# Minibinder variants against a PilZ domain-containing protein

The target is a PilZ domain-containing protein from Acidobacteriota.

Target sequence: MTKSRSQLDTSSKQGRQRRRFTRHRTDLPLTVTVLRQDGYVRLQGRCHEVAEAGLGGVISTALVSGEVVSLEFSIPDVSRPLVLRAVVRHRASFVHGFEFIGLSPEQRECILTFARPLPLVP

Starting binder sequence: GKINVKAEVDGKEIEVEVDESELKKIKFSSAAYKIIKRHLKLLKDLGVYDVDVTFLDEGISSELLILAMAVVLKKVLKKLKKKQ

Structure prediction before any mutation:
Amino acid sequence: MTKSRSQLDTSSKQGRQRRRFTRHRTDLPLTVTVLRQDGYVRLQGRCHEVAEAGLGGVISTALVSGEVVSLEFSIPDVSRPLVLRAVVRHRASFVHGFEFIGLSPEQRECILTFARPLPLVP
Amino acid sequence: GKINVKAEVDGKEIEVEVDESELKKIKFSSAAYKIIKRHLKLLKDLGVYDVDVTFLDEGISSELLILAMAVVLKKVLKKLKKKQ
Repeated sequence: MTKSRSQLDTSSKQGRQRRRFTRHRTDLPLTVTVLRQDGYVRLQGRCHEVAEAGLGGVISTALVSGEVVSLEFSIPDVSRPLVLRAVVRHRASFVHGFEFIGLSPEQRECILTFARPLPLVP
Repeated sequence: GKINVKAEVDGKEIEVEVDESELKKIKFSSAAYKIIKRHLKLLKDLGVYDVDVTFLDEGISSELLILAMAVVLKKVLKKLKKKQ
């Protein structure tokens, strides 16, 4: 089906949705869990921007584009943390762009409600 | 105190030392993220696309991590401009 994730994401379906969703500035602790050869590894970092379809984060170790990870972060006024699956779509050194996968309607609404009052990223 | 960090530029290790006192000069806020973004862009202009930073100390706070990454990028850029 897809030969290259970056080309597919920039060319049509995902690109159009991302153009319609604004990015909001934030600053939250972020935990990224990734599967490595010796098991799961938990990496610490911070989320510095969020949108309906993904988030931007800085973490302590570089990931590989295309990796599927688990993202965990807490939204203010929500008692339980969000635990989401995502794919690494782009990277500039330790700055990563994650695209959410398999969001439930509840998770999507939670993210939208959280992001709406936050400052916009130009 | 020194922060235990390993920096790699395009897969090649670069010697960088980070002292905690250097972090106090950067107010944690959007300023740290702006420093990171600006320096990554400057490094890209020099043909450097991957600067990987690994923190070897356990329990470093995420706030301190961001500040240290900003300092690492400044030092990497400085070293590459010196050609040594």

All structures and binding outcomes here came from computational prediction, and none was measured.

## V53A

V53A, in the binder's second strand, was predicted to diminish binding sharply. In the starting design, V53 rested against target F94, whereas the variant could not be placed reliably on the target. Losing the valine's methyl groups may have left too little nonpolar contact in this setting. The starting design remained the parent.

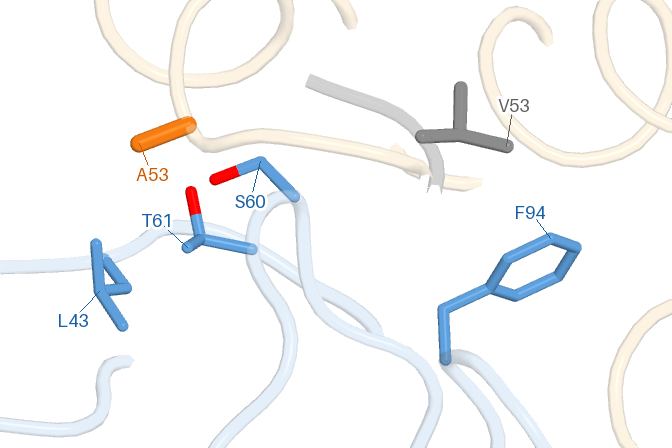
V53A laid onto the parent's pose near target S60 and F94, with the old side chain gray, the new one orange and target residues blue. The close-ups each come from a single predicted structure, whose polar contacts are dashed; the description keeps to bonds found in a majority of the models.

## L40A

L40A, in the binder's second helix, was predicted to be helpful. The leucine had lain against target V95, while the alanine met A92. Binder I36 moved from target F94 to V58, Y33 gained contact with R46, and K37 hydrogen-bonded to H48. Binder V51 lost its backbone hydrogen bond to target S93, and D52 its salt bridge with R91. The shorter side chain may have let the helix settle differently. This variant became the parent.

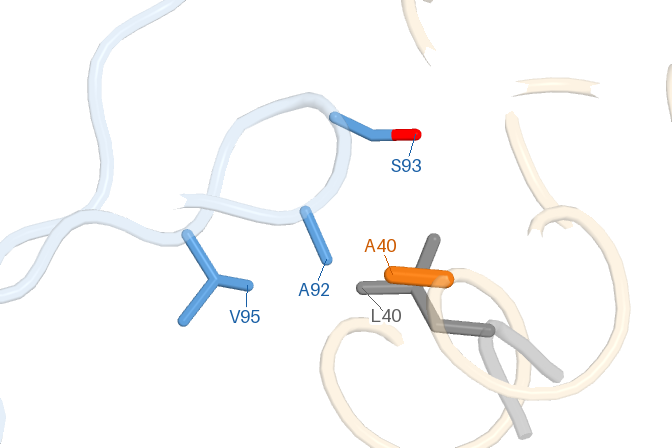
L40A beside target A92, S93 and V95.

## S30K, K34E and D52S

Together, S30K, K34E and D52S were predicted to leave binding essentially unchanged. In the binder's second helix, K30 only grazed target R25, and position 34 made no lasting contact. In the strand, D52 had hydrogen-bonded to the backbone of target A62, whereas serine just brushed S60, T61 and F94. Binder K37 also let go of target H48. These lost contacts were apparently dispensable or offset. The parent was kept.

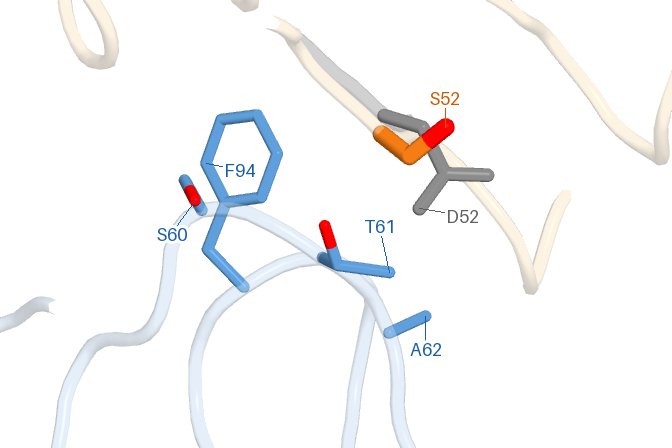
D52S near target S60, T61, A62 and F94.

## I36W

A large drop in binding was predicted for I36W, in the binder's second helix. The isoleucine had fitted against target V58, and with tryptophan no dependable complex emerged. The bulky indole ring probably could not fit where the helix met the target's strand. The mutation was dropped.

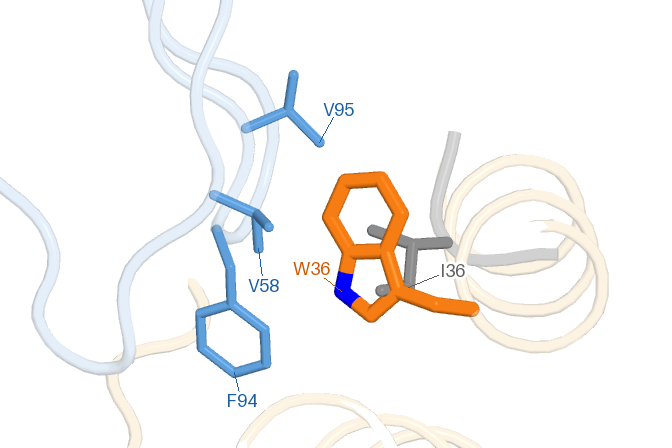
I36W near target V58, F94 and V95.

## L80V

L80V, late in the binder's third helix, was predicted to be harmless, though no improvement. Neither leucine nor valine stayed in contact with the target, which probably explains the indifference. The parent did not change.

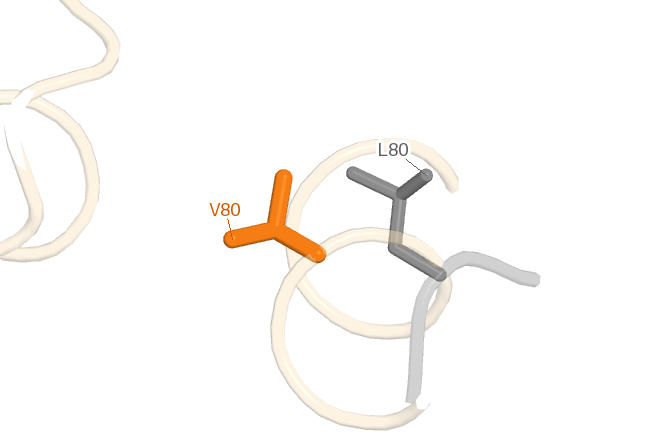
L80V, with no target residue close enough to be drawn.

## Y33F, F55W and L73F

The combination of Y33F, F55W and L73F was predicted to be very harmful. Binder Y33 had hydrogen-bonded to target D27 and R46 and lain against H48 and V58, while F55 met target S60 and L73 met F94. The variant had no trustworthy placement. Removing the tyrosine hydroxyl or enlarging either nonpolar side chain could have been responsible. All three mutations were discarded.

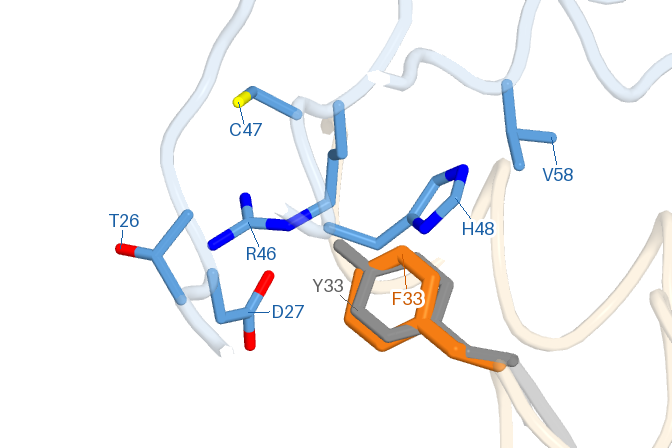
Y33F laid onto the parent's pose near target D27, R46, H48 and V58.

## Y33L, D50N and I66V

Y33L, D50N and I66V were predicted to diminish binding greatly, and no convincing complex formed. Leucine lacked the ring and hydroxyl of binder Y33. Asparagine removed the charge with which binder loop residue D50 had paired with target R91. Valine shortened I66, a third-helix residue that had touched target R46 and V58. The loss could not be assigned to one mutation, and the parent stayed.

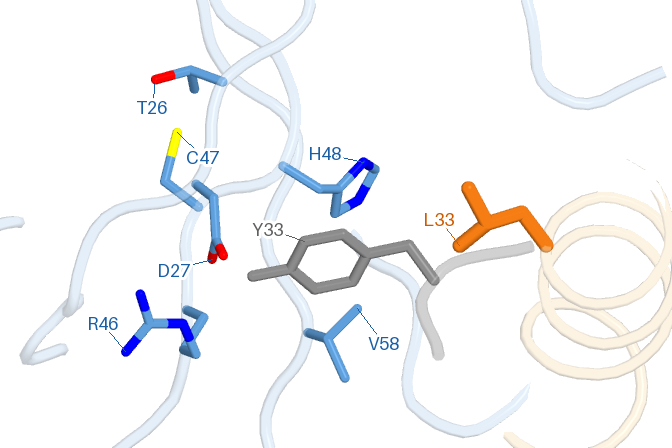
Y33L laid onto the parent's pose near target D27, R46, H48 and V58.

## V53L

For V53L, the prediction was strongly harmful. The parent's V53 had joined target S60 through backbone hydrogen bonding while its side chain met F94. With leucine, the binder's position became uncertain. A longer side chain may have pushed the binder's strand out of hydrogen-bonding range. Leucine was not retained.

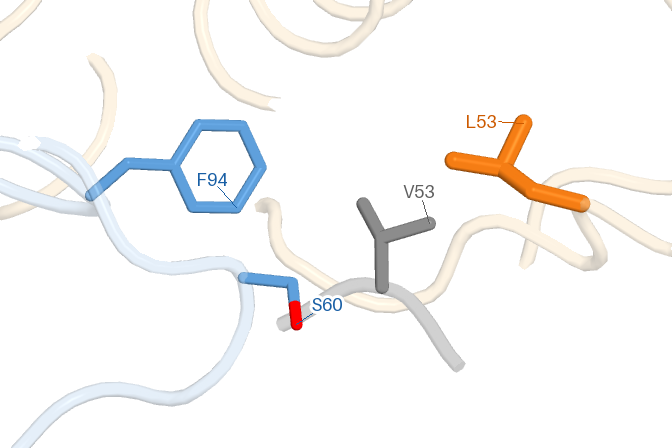
V53L laid onto the parent's pose beside target S60 and F94.

## D52S, V53A and I66T

D52S, V53A and I66T together were predicted to boost binding substantially. Binder S52 gave up the aspartate's hydrogen bond to target A62, but A53 preserved both the backbone pairing with S60 and the contact with F94. Binder T66 kept target V58 and released R46, which binder E63 now touched. Binder Y33 exchanged its hydrogen bonds to target D27 and R46 for one to E49.

V53A alone had been very harmful in the starting design, so its predicted effect depended on the surrounding sequence. The smaller side chains may have allowed a better fit collectively, though none could be credited individually. This variant became the parent.

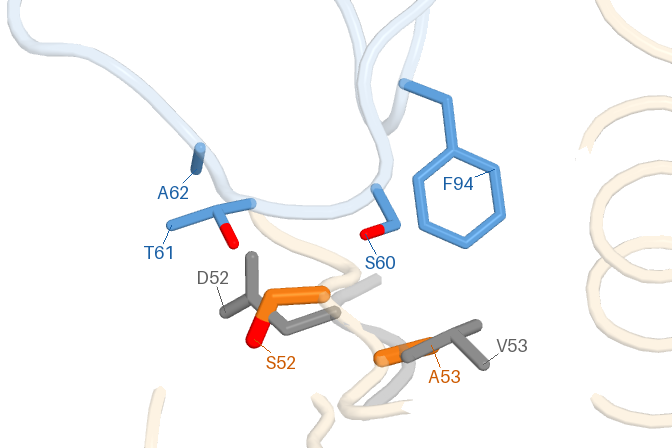
V53A and D52S near target S60, T61, A62 and F94.

## Y33H, K37W and V51D

Binding was predicted to fall steeply with Y33H, K37W and V51D. Binder Y33 and K37 had both engaged target E49, by a hydrogen bond and a salt bridge respectively, and strand residue V51 had rested on target S93 and F94. No reliable complex remained. Plausible causes included histidine's shorter reach, the loss of lysine's charge and a carboxylate beside an aromatic ring. The parent was kept.

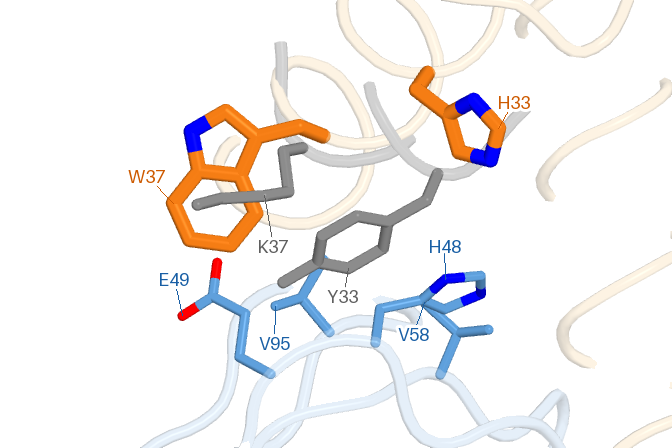
Y33H and K37W laid onto the parent's pose near target H48, E49, V58 and V95.

## A40V, S62N and E63I

A40V, S62N and E63I were predicted to be highly harmful as a set, leaving the binder without a settled position. Binder A40 had touched target A92. In the third helix, S62 had hydrogen-bonded to target R46 and E63 had formed a salt bridge with it. Isoleucine could not replace that charge, and asparagine changed the hydrogen-bond geometry, so disruption around R46 was one possible cause. None was carried forward.

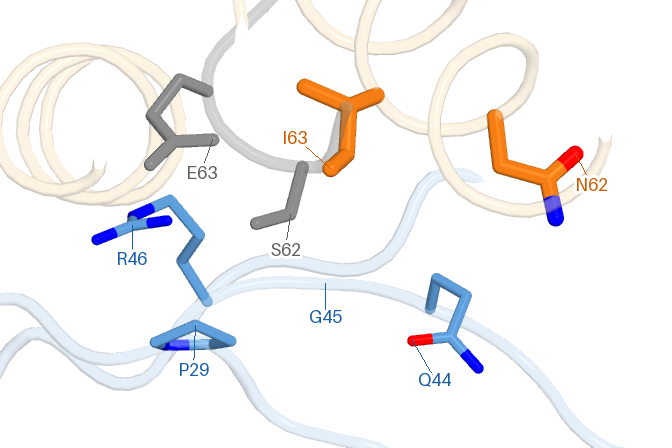
S62N and E63I laid onto the parent's pose near target G45 and R46.

## A40Y, E63I and L73H

A severe loss of binding was predicted for A40Y, E63I and L73H, with no credible complex. Binder position 63 again lost the charge that had paired with target R46. Tyrosine added considerable bulk where A40 had met target A92, and polar histidine replaced a leucine lying against S93 and F94. E63I was shared with the previous variant but was never isolated. The parent stood.

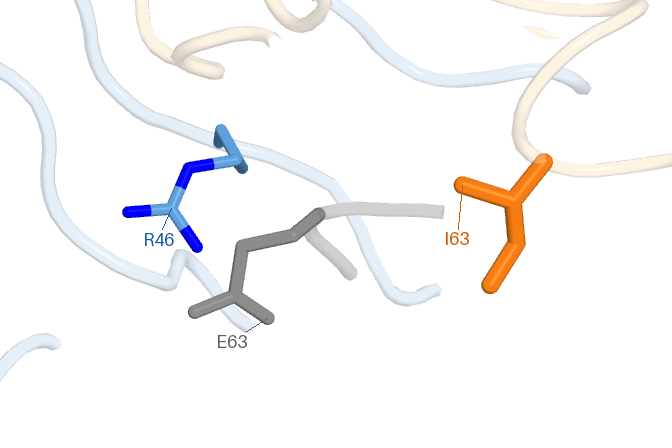
E63I laid onto the parent's pose beside target R46.

## V16M, S30G and M69P

V16M, S30G and M69P were predicted to diminish binding drastically, and the variant found no dependable placement. Binder loop residue V16 had made no lasting target contact, and S30 had only skimmed target D27 and H48. M69, however, had spread across target V58, I59, S60 and F94. Proline was the likeliest cause, since it removed that side chain and tends to break helices, although glycine could also have loosened the second helix. The set was dropped.

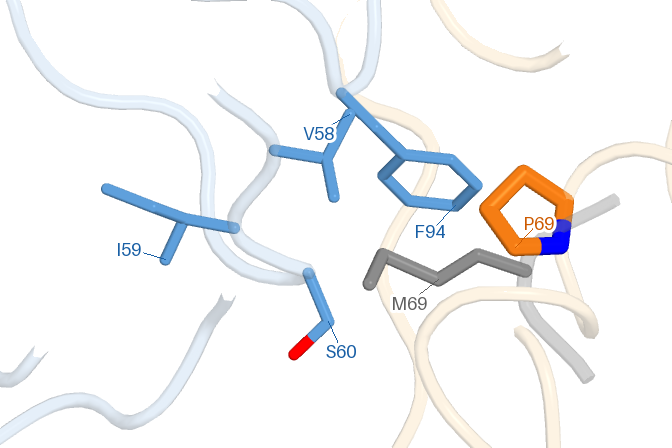
M69P laid onto the parent's pose near target V58, I59, S60 and F94.

## Y49L, S62I and L65E

The variant carrying Y49L, S62I and L65E was predicted to be very harmful to binding and yielded no reliable complex. Binder loop residue Y49 had hydrogen-bonded to target S93 through its backbone, which leucine could in principle also do. Isoleucine lacked the hydroxyl that S62 offered target R46, and glutamate put a charge where L65 had leaned on target Q44. Either third-helix change might have mattered. The parent was retained.

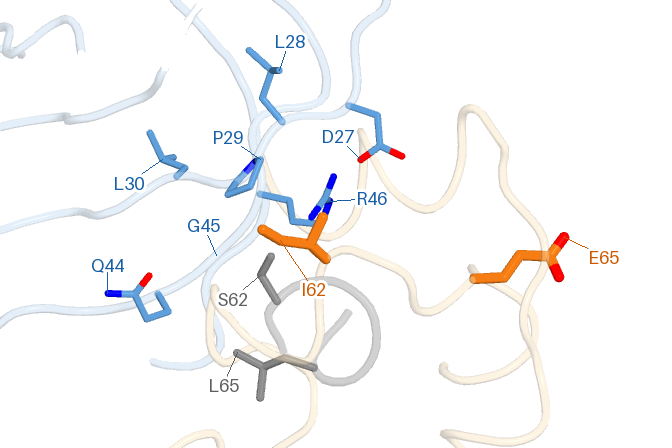
S62I and L65E laid onto the parent's pose near target P29, Q44, G45 and R46.

## F28D, K34E and A40I

F28D, K34E and A40I were predicted to boost binding. Binder loop position 28 had no lasting target contact before or after. E34 formed a salt bridge with target R25, and I40 extended the alanine's contact with A92 to S93 and V95. Binder S30 gained a hydrogen bond to target D27. The backbone hydrogen bond to target S93 passed from binder Y49 to V51, which lost its packing against S93 and F94.

The new charge pair and broader nonpolar contact may both have helped, though K34E had made no such pair in an earlier parent. Since alanine had outperformed leucine at position 40, shape and context seemed to matter more than size alone. This variant became the parent.

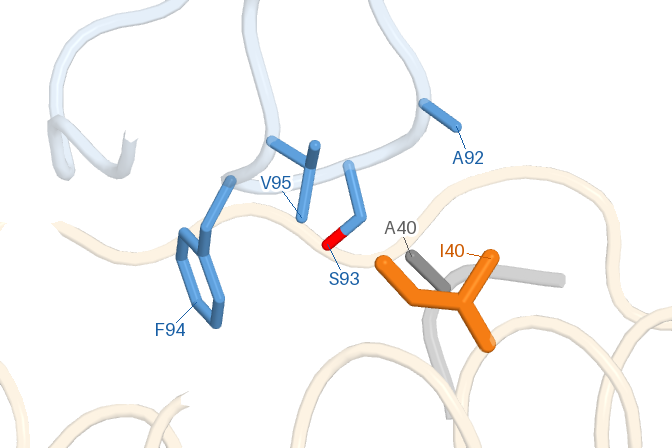
A40I beside target A92, S93, F94 and V95.

## K44R, D50E and V72I

K44R, D50E and V72I were predicted to be harmless but brought no clear gain. Binder E50 preserved the salt bridge with target R91, suggesting that either acidic side chain could serve. R44, in the second helix, came only marginally within reach of target R91 and A92, and I72 grazed F94 as valine had. Binder V51 regained contact with target F94. The parent was not replaced.

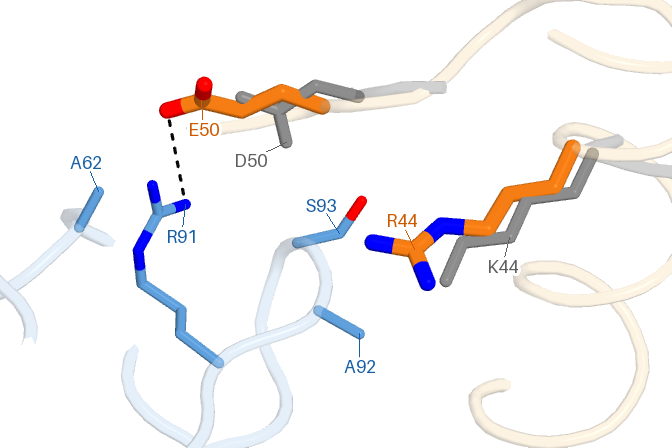
D50E and K44R near target R91, A92 and S93.

## E15P, A31E and K44R

Little change in binding was predicted for E15P, A31E and K44R. Binder positions 15, in a loop, and 31, in the second helix, held no target contact with either side chain, and R44 merely brushed target A92. These sites were probably too peripheral to matter. The parent was kept.

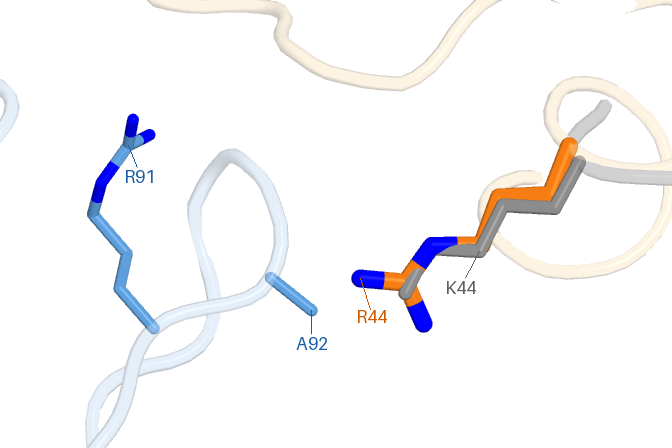
K44R near target R91 and A92.

## S62D, T66L and M69H

S62D, T66L and M69H, all in the binder's third helix, were predicted to diminish binding greatly. D62 formed a salt bridge with target R46 but lost serine's contact with G45, and L66 touched R46 as well as V58. H69 hydrogen-bonded to target S60 and kept F94, but lacked methionine's contacts with V58 and I59. Binder S29 and S30 lost their hydrogen bonds to target R46 and D27 respectively, and F55 left S60. The new polar interactions apparently did not make up for a poorer fit. The mutations were discarded.

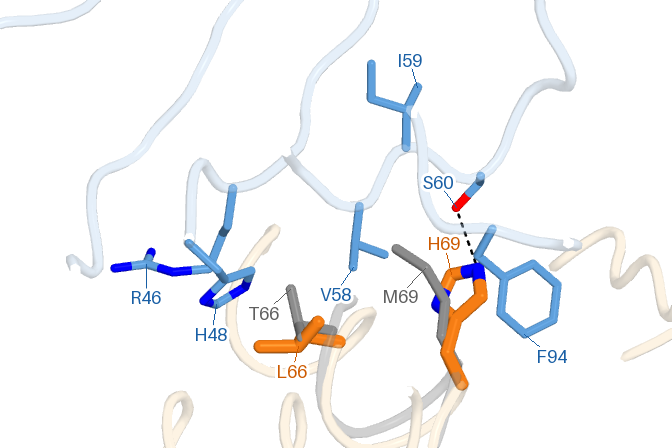
M69H and T66L near target R46, V58, I59, S60 and F94.

## The final design and what the target favors

The best design was the F28D, K34E and A40I variant. Relative to the start, it carried F28D, K34E, L40I, D52S, V53A and I66T, and it was predicted to bind far better, with a confidently modelled interface.

Final binder sequence: GKINVKAEVDGKEIEVEVDESELKKIKDSSAAYEIIKRHIKLLKDLGVYDVSATFLDEGISSELLTLAMAVVLKKVLKKLKKKQ

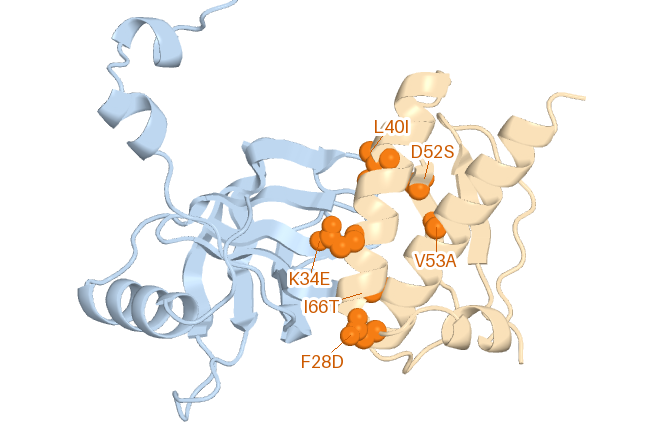
The final complex, with the target pale blue, the binder pale orange and side chains that differ from the start as orange spheres.

The predictions favored closely fitted, mostly nonpolar side chains over target V58, I59 and F94. Binder I36 and T66 met V58, A53 and L73 met F94, and flexible M69 spanned all three. F55 covered target S60, and I40 covered A92, S93 and V95. Alanine at 53 was favored only in a later parent, alongside S52 and T66.

Around this patch, the favored designs offered polar partners. Binder Y33 lay on target H48 and V58 and hydrogen-bonded to E49, which also paired with K37. Acidic residues at binder 34 and 50 met target R25 and R91. Small hydroxyl-bearing S29, S30 and S62 served target D27 and R46, and the backbone of V51 bonded to target S93.

The clearest changes to avoid were tryptophan at binder 36 and leucine at 53, each predicted to be very harmful alone. Replacing Y33, S62, E63, M69 or L73 was also disfavored, though only in combinations that left individual blame uncertain. Changes at peripheral binder positions 15, 31, 44, 72 and 80 made little predicted difference.